The target was the bacterial [ribosomal protein bS18]-alanine N-acetyltransferase.

Target sequence: MHESDIPEVLEIERMSFTTPWSEAVFYNEIYRPFSITRVAFAGEKLVGYICANQIIDEGHILNLAVHPDYRRRSIASTLVEGILKELKDCECRVLYLEVRISNHAARKLYEGFGFKVVGIRKCYYVSPIEDAVIMMLEM

Starting minibinder: MSEEERRALNRVALRRLRRLHRYLNRLDPQEDVEQGGEIIDAVFAIVIEYGAEYFSEEVKDLARKIMREVQRFFPQL

The two are predicted to dock like this:
């Protein structure tokens, strides 16, 4: 992900989340050490992105979104596959993420990669208030 | 690096991480998101400055713990 991608990323972010990341958060993730930010294109159109980081041997998927009109084309799976490959190359041993408990599509996606539920964080999300499922993959 | 230098490095890193952990425990997940981001940046800065390859398991465990707690405490980060 480059700074020039941020306007298109923000457009998708605002369509995808009720509490979207700010421009400043995306800017910081691009330049934060041990951060991995990737975008997906359909032709020349930016249609998805993923942000992850790694501290020592533990990774976190921080954000994943796909443009609403381009869902169900395996874009999310391709972005996750790419992050897993990069984290493995960096000796990542375990990968964490959070999802809304009601987000069955995302949970099914991550289960397909071997992620398992390891906890619940009550009232983690707002707008609406909702519990998060914590998922983990051993790499 | 000498054994003495490594021990000194680990003492300093552990002290800084313990301070960050105490600070995190005082924050509010809705009001203090900026401070959560500062903790993330400070942990990465410690890893870059000292080099994780020189860390004891105690220092590594605390760095991992702080990052997990920040990520689980602040949905916006």
């Amino acid at each position: 992900m480059h700074e020039s991608d941020i306007p298109e990323v923000l457009e998708i972010e605002r369509m995808s989340f009720t509490t979207p990341w700010s421009e400043a958060v995306f800017y910081n993730e691009i330049y934060r050490p041990f951060s991995i930010t990737r975008v997906a294109f359909a032709g020349e159109k930016l249609v998805g992105y993923i942000c992850a980081n790694q501290i020592i041997d533990e990774g976190h998927i921080l954000n994943l979104a796909v443009h609403p009109d381009y869902r169900r084309r395996s874009i999310a799976s391709t972005l996750v596959e790419g992050i897993l490959k990069e984290l493995k190359d960096c000796e990542c041993r375990v990968l964490y993420l959070e999802v809304r408990i009601s987000n069955h599509a995302a949970r099914k996606l991550y289960e397909g990669f071997g992620f398992k539920v390891v906890g619940i964080r009550k009232c983690y999300y707002v707008s609406p208030i909702e519990d998060a499922v914590i998922m983990m993959l051993e790499m | 690096m000498s054994e003495e230098e490594r021990r000194a490095l680990n003492r300093v890193a552990l002290r800084r991480l313990r301070r960050l952990h105490r600070y995190l425990n005082r924050l509010d997940p809705q009001e203090d998101v900026e401070q959560g981001g500062e903790i993330i940046d400070a942990v990465f800065a410690i890893v870059i400055e000292y080099g994780a390859e020189y860390f004891s398991e105690e220092v590594k465990d605390l760095a991992r713990k702080i990052m997990r707690e920040v990520q689980r405490f602040f949905p916006q980060l």

All structures and binding outcomes here came from computation, with no experimental measurements behind them.

The first step made the binder replacements p.His21Arg/p.Arg64Tyr. His21, in helix 1, had no lasting target contact, while Arg64, in helix 3, formed a salt bridge with target Asp57 and lay against Glu58. The variant ranked far worse than the start, which remained the current lead. It could not be placed reliably on the target, so any role for the lost charge pair was conjecture.

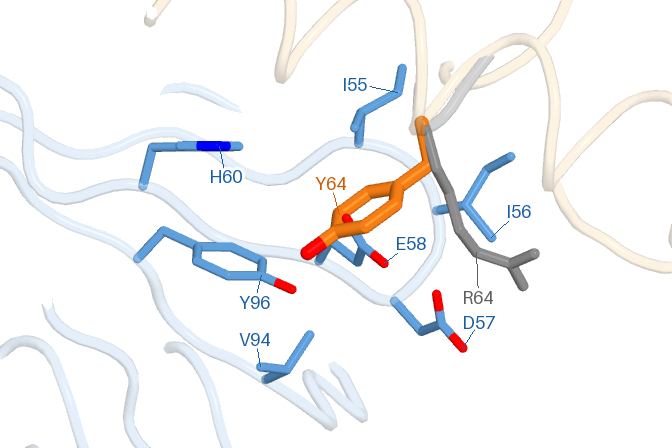
Replacement p.Arg64Tyr is overlaid on the earlier pose near target Asp57 and Glu58, with the old side chain gray, the new one orange and target residues blue. Only one of the repeated predictions is pictured each time, with dashes for its possible hydrogen bonds; the discussion ignores those that don't recur across predictions.

Next came p.Arg64Glu/p.Arg68Phe/p.Pro75Phe. The helix 3 arginines paired with target Asp57 and Glu58, respectively, and Pro75, in the binder's tail, rested on target Tyr124 and Tyr125. Predicted binding was far worse. No dependable pose emerged, but putting an acid beside an acidic target loop may have contributed.

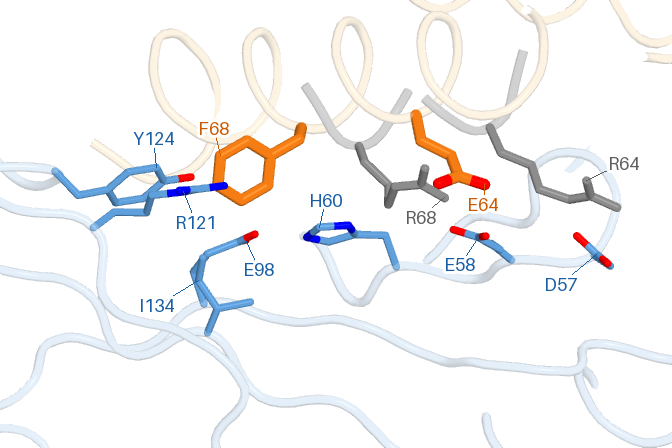
Replacements p.Arg64Glu/p.Arg68Phe are shown with target Asp57, Glu58 and His60.

In p.Met67Leu/p.Gln76Trp, the helix 3 methionine had leaned on target Ile55, and the tail glutamine had grazed target Trp21 and Val25. This design was far inferior by the score, and its placement was uncertain. Either leucine's branching or tryptophan's bulk could have spoiled the fit.

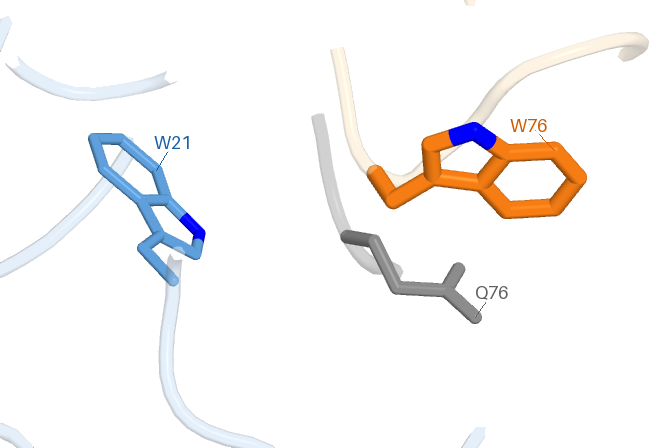
Replacement p.Gln76Trp is shown with target Trp21.

Step four, p.Val43His/p.Lys60Phe, changed a helix 2 residue touching target Ile55 and a helix 3 residue touching target Ile56. It was computed to be strongly unfavorable. The new contacts were unresolved, although polar histidine plausibly suited the isoleucine surface less well than valine had.

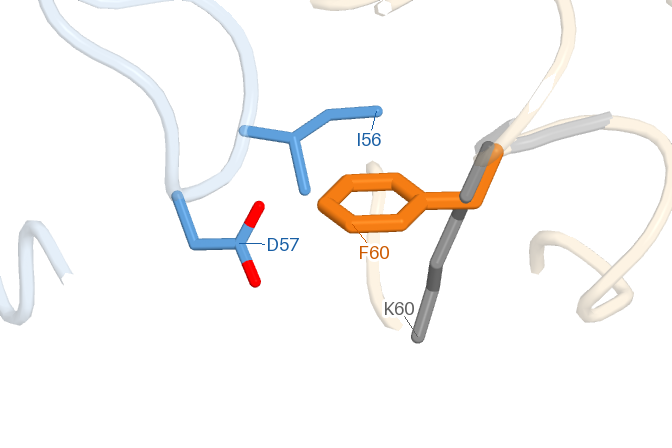
Replacement p.Lys60Phe is overlaid on the earlier pose beside target Ile56 and Asp57.

The pair p.Asp41Gln/p.Arg68Tyr followed. Binder Asp41, in helix 2, had formed a salt bridge with target Arg32, while binder Arg68 had paired with target Glu58 and touched Tyr96. The variant ranked far worse and had no trustworthy pose. Neutralizing both side chains probably removed useful charge complementarity.

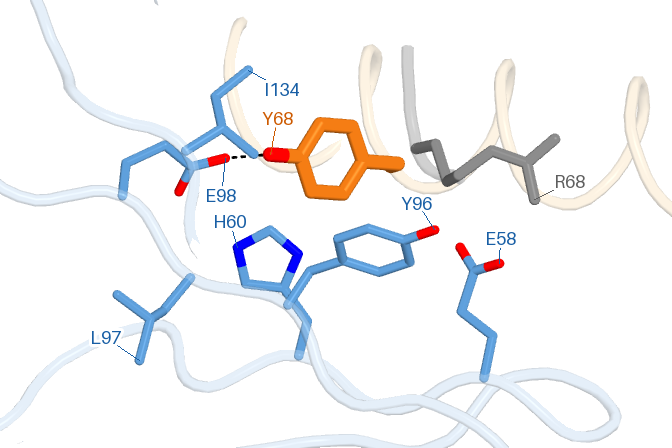
Replacement p.Arg68Tyr is shown among target Glu58, His60 and Tyr96.

Step six, p.Asp41Trp/p.Arg68Asn/p.Phe73Gln, altered the same salt-bridging residues and a helix 3 phenylalanine that brushed target Arg121 and Tyr124. It was predicted to bind far worse. With no settled complex to inspect, the missing charges were again only a possible cause.

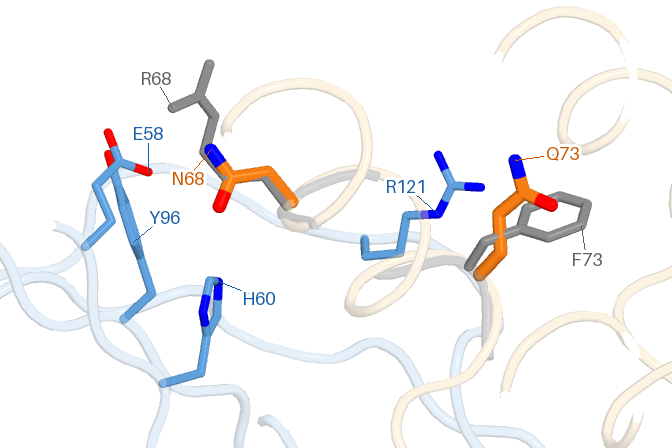
Replacements p.Arg68Asn/p.Phe73Gln are overlaid on the earlier pose near target Glu58, Tyr96 and Arg121.

With p.Asp41Asn/p.Arg64Val/p.Gln76Glu, the binder's partners for target Arg32 and Asp57 changed, along with its glutamine near target Trp21. The result was far inferior by the score. Its binding mode was unclear, but neither asparagine nor valine could have preserved a salt bridge.

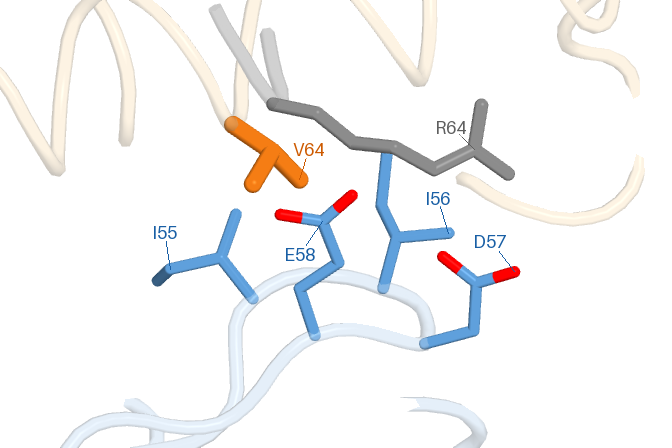
Replacement p.Arg64Val is shown beside target Ile55 through Glu58.

Step eight combined neighbors in helix 3 as p.Ala63Lys/p.Arg64Phe. The alanine had only skimmed target Ile56, whereas the arginine had engaged target Asp57 and Glu58. The combination ranked far worse and yielded no reliable pose. Phenylalanine's inability to hydrogen-bond to the aspartate may have mattered, as may the added bulk at position 63.

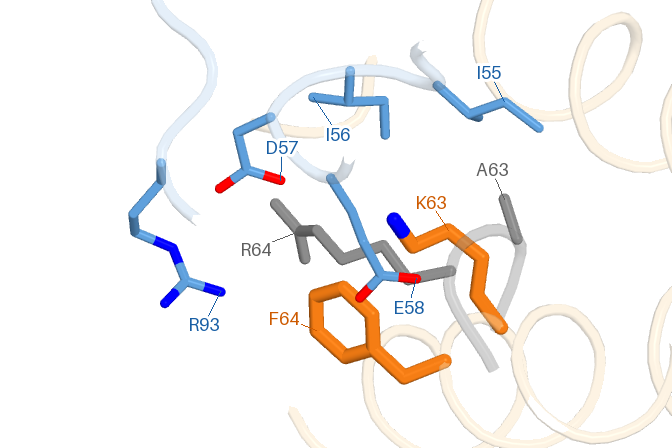
Replacements p.Ala63Lys/p.Arg64Phe are shown with target Ile56, Asp57 and Arg93.

Then came p.Lys60Thr/p.Arg64Asp/p.Gln76Tyr, at positions that had met target Ile56, Asp57 and, faintly, Trp21. These were computed to be highly unfavorable. The geometry was uncertain, though aspartate at 64, like glutamate earlier, might have been repelled by the target's acidic loop.

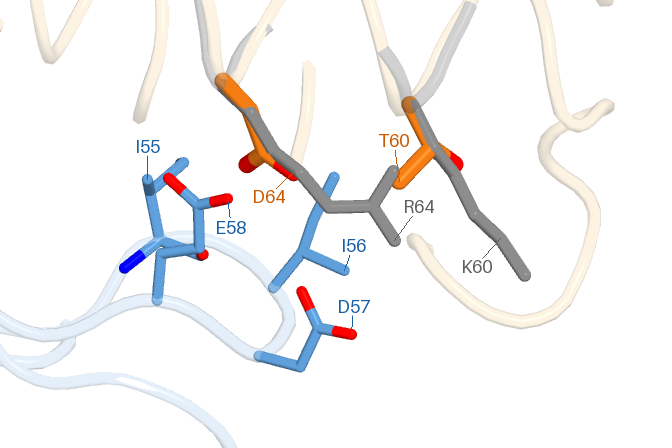
Replacements p.Lys60Thr/p.Arg64Asp are overlaid on the earlier pose near target Ile56, Asp57 and Glu58.

Step ten, p.Asp41His/p.Val47Phe, involved helix 2, where the aspartate had paired with target Arg32 and the valine had touched target Ile55. The variant was predicted to bind worse. Binder His41 made no persistent contact, while Phe47 reached target Phe34, Ile55 and Ile56. Binder Ala52 and Arg64 also picked up target Ile56, but binder Ile48 lost target Phe34. The added packing apparently did not make up for the losses.

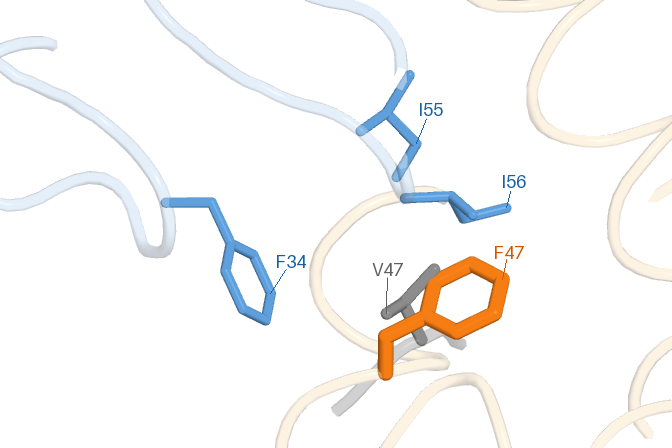
Replacement p.Val47Phe is shown with target Phe34, Ile55 and Ile56.

In p.Arg68Ala/p.Arg72Tyr, both in helix 3, the first arginine had contacted target Glu58 and Tyr96. The second had touched target Ile134 and made a backbone hydrogen bond with Arg121. This design ranked far worse. No convincing pose was found, although losing the Glu58 pairing was a plausible contributor.

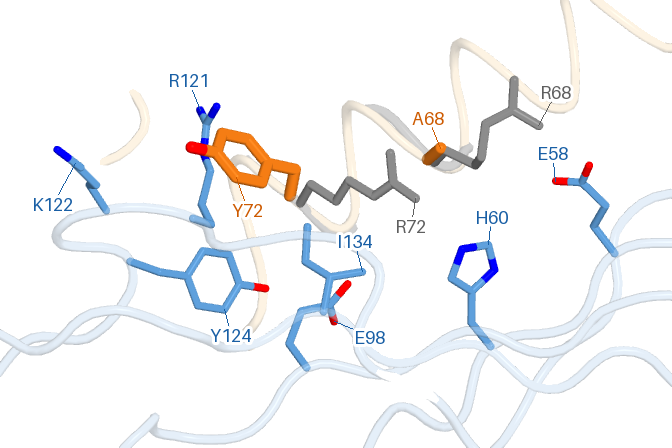
Replacements p.Arg68Ala/p.Arg72Tyr are overlaid on the earlier pose near target Glu58, Arg121 and Ile134.

Step twelve was p.Arg64Tyr/p.Gln76Ser, changing the partner of target Asp57 and the tail residue that grazed target Trp21 and Val25. It was far inferior by the score, leaving the starting design as the current lead. Its contacts were too uncertain to explain the result.

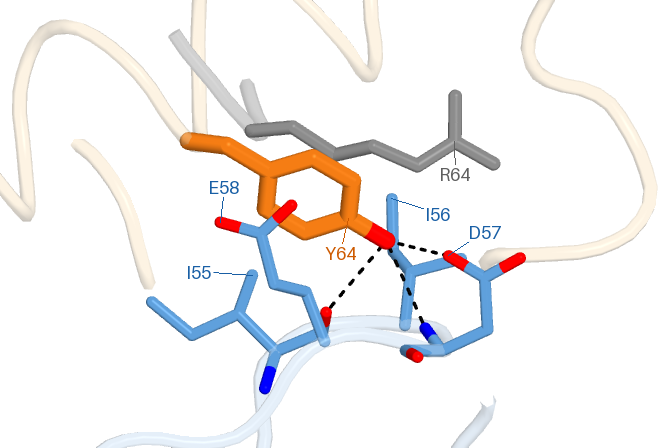
Replacement p.Arg64Tyr is shown beside target Ile55 through Glu58.

The next step, p.Arg64Lys/p.Gln71Arg, again changed the partner of target Asp57. Binder Gln71, further along helix 3, had lain against target His60 and Leu62 and made a backbone hydrogen bond with Tyr124. The variant ranked better and became the current lead. Lys64 retained the salt bridge and added packing with target Ile56. Arg71 kept the glutamine's contacts and hydrogen-bonded to target Asn53, although binder Val47 lost target Ile55. Preserved charge and longer polar reach may both have helped, but their effects were not separated.

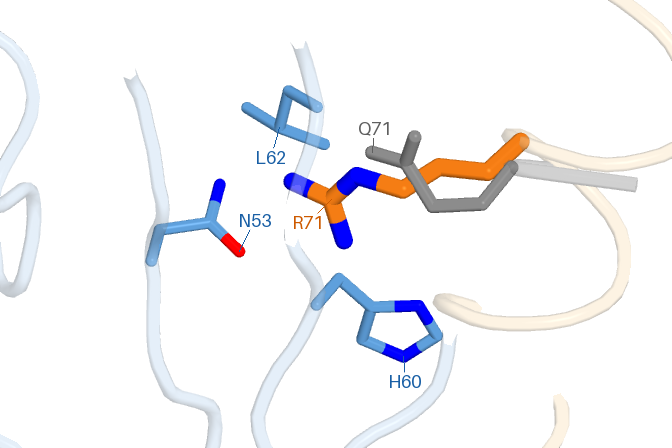
Replacement p.Gln71Arg is shown with target Asn53, His60 and Leu62.

On that background came p.Gly36Ala/p.Lys64Arg/p.Lys65Arg. Gly36 in helix 2 and Lys65 in helix 3 lacked stable target contacts, while Lys64 met target Ile56, Asp57 and Glu58. Predicted binding was worse, and the replacements were dropped. Arg64 kept the same partners and the other two positions stayed unengaged, but binder Arg68 lost its packing against target Glu58 and Tyr96. That indirect change may have been the cost.

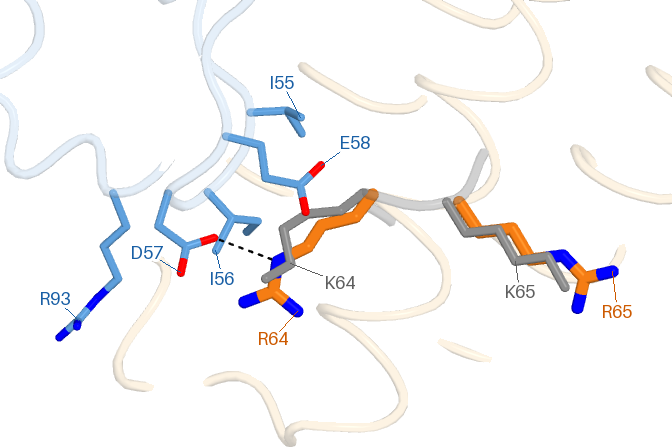
Replacements p.Lys64Arg/p.Lys65Arg are shown with target Ile56, Asp57 and Glu58.

Step fifteen applied p.Lys64Tyr/p.Gln76Ser/p.Leu77Gln. Lys64 had formed the salt bridge with target Asp57. In the tail, Gln76 had only brushed target Trp21 and Val25, and Leu77 had grazed target Leu62. The design was superior by the score and became the current lead.

Binder Tyr64 lay across target Ile55, Ile56 and Glu58 and hydrogen-bonded to Asp57. Ser76 bonded to the backbone of target Leu62, touched Asn63 and made a backbone hydrogen bond with Tyr125. Binder Gln77 nestled against target Phe17, Arg100 and Tyr125, with hydrogen bonds to Thr18, Thr19 and Arg100 and a backbone bond with Asn103. Elsewhere, binder Ala52 and Phe55 gained target Ile56 and binder Arg72 gained target Tyr124, while binder Arg68 lost some packing. Tyr64 and Ser76 together had ranked far worse in step twelve, so their value probably depended on Arg71, Gln77 or both.

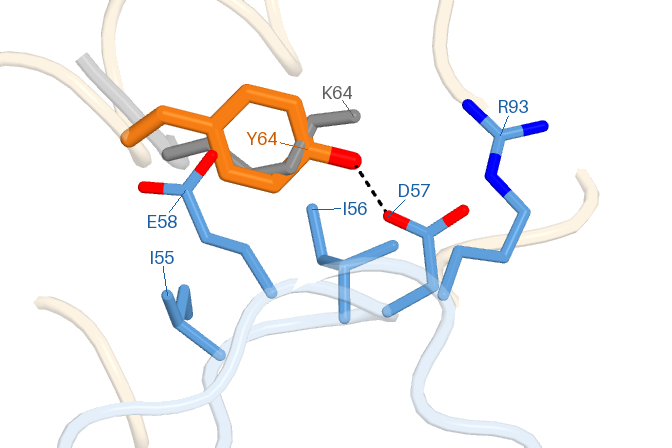
Replacement p.Lys64Tyr is shown with target Ile55 through Glu58 and Arg93.

Step sixteen, p.Gln35Glu/p.Tyr64Arg, changed a helix 2 residue without lasting contacts and the tyrosine spanning target Ile55 through Glu58. It was computed to be strongly unfavorable and was not kept. Glu35 stayed unengaged, and Arg64 regained the salt bridge with target Asp57 but missed the isoleucines. Binder Phe55 lost target Ile56, and binder Arg71 lost a salt bridge with target Glu98 and a hydrogen bond to the Leu62 backbone, although the tail gained hydrogen bonds. Lost aromatic packing was a likely cause, but the added charge at 35 could not be excluded.

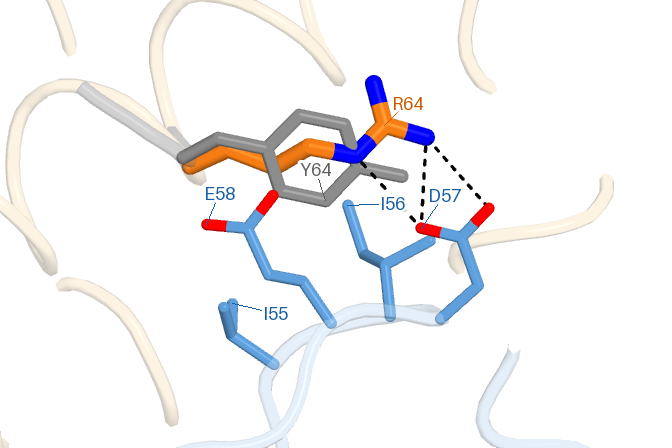
Replacement p.Tyr64Arg is shown beside target Ile55 through Glu58.

The best design overall came from step fifteen and carried p.Arg64Tyr/p.Gln71Arg/p.Gln76Ser/p.Leu77Gln. It ranked far better than the start, and its interface was predicted with confidence.

Final sequence: MSEEERRALNRVALRRLRRLHRYLNRLDPQEDVEQGGEIIDAVFAIVIEYGAEYFSEEVKDLAYKIMREVRRFFPSQ

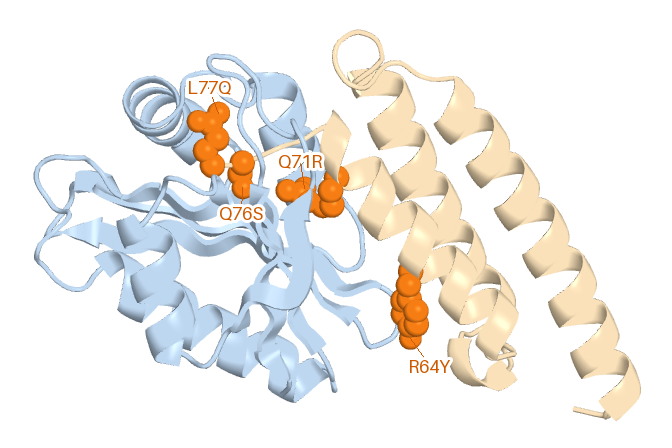
The final complex is shown with the target pale blue, the binder pale orange and side chains that differ from the start as orange spheres.

Overall, the predictions favored a nonpolar center flanked by charge pairs. Binder Val43, Phe44, Val47, Ile48, Phe55 and Met67 covered target Phe34, Ile55 and Ile56. An acid at binder position 41 met target Arg32, and an arginine at 68 met target Glu58. Every variant replacing either ranked worse, though always with other changes present.

The predictions also favored a long, basic side chain at 71 reaching target Glu98, and a polar tail, with small Ser76 by target Leu62 and Gln77 bonding to target Thr18, Thr19 and Arg100. In that setting, they preferred tyrosine at 64, which combined packing with a hydrogen bond to target Asp57. They disfavored designs with acidic or purely nonpolar residues at 64, bulky aromatics at 76, or Tyr64 without the accompanying changes at 71 and 77.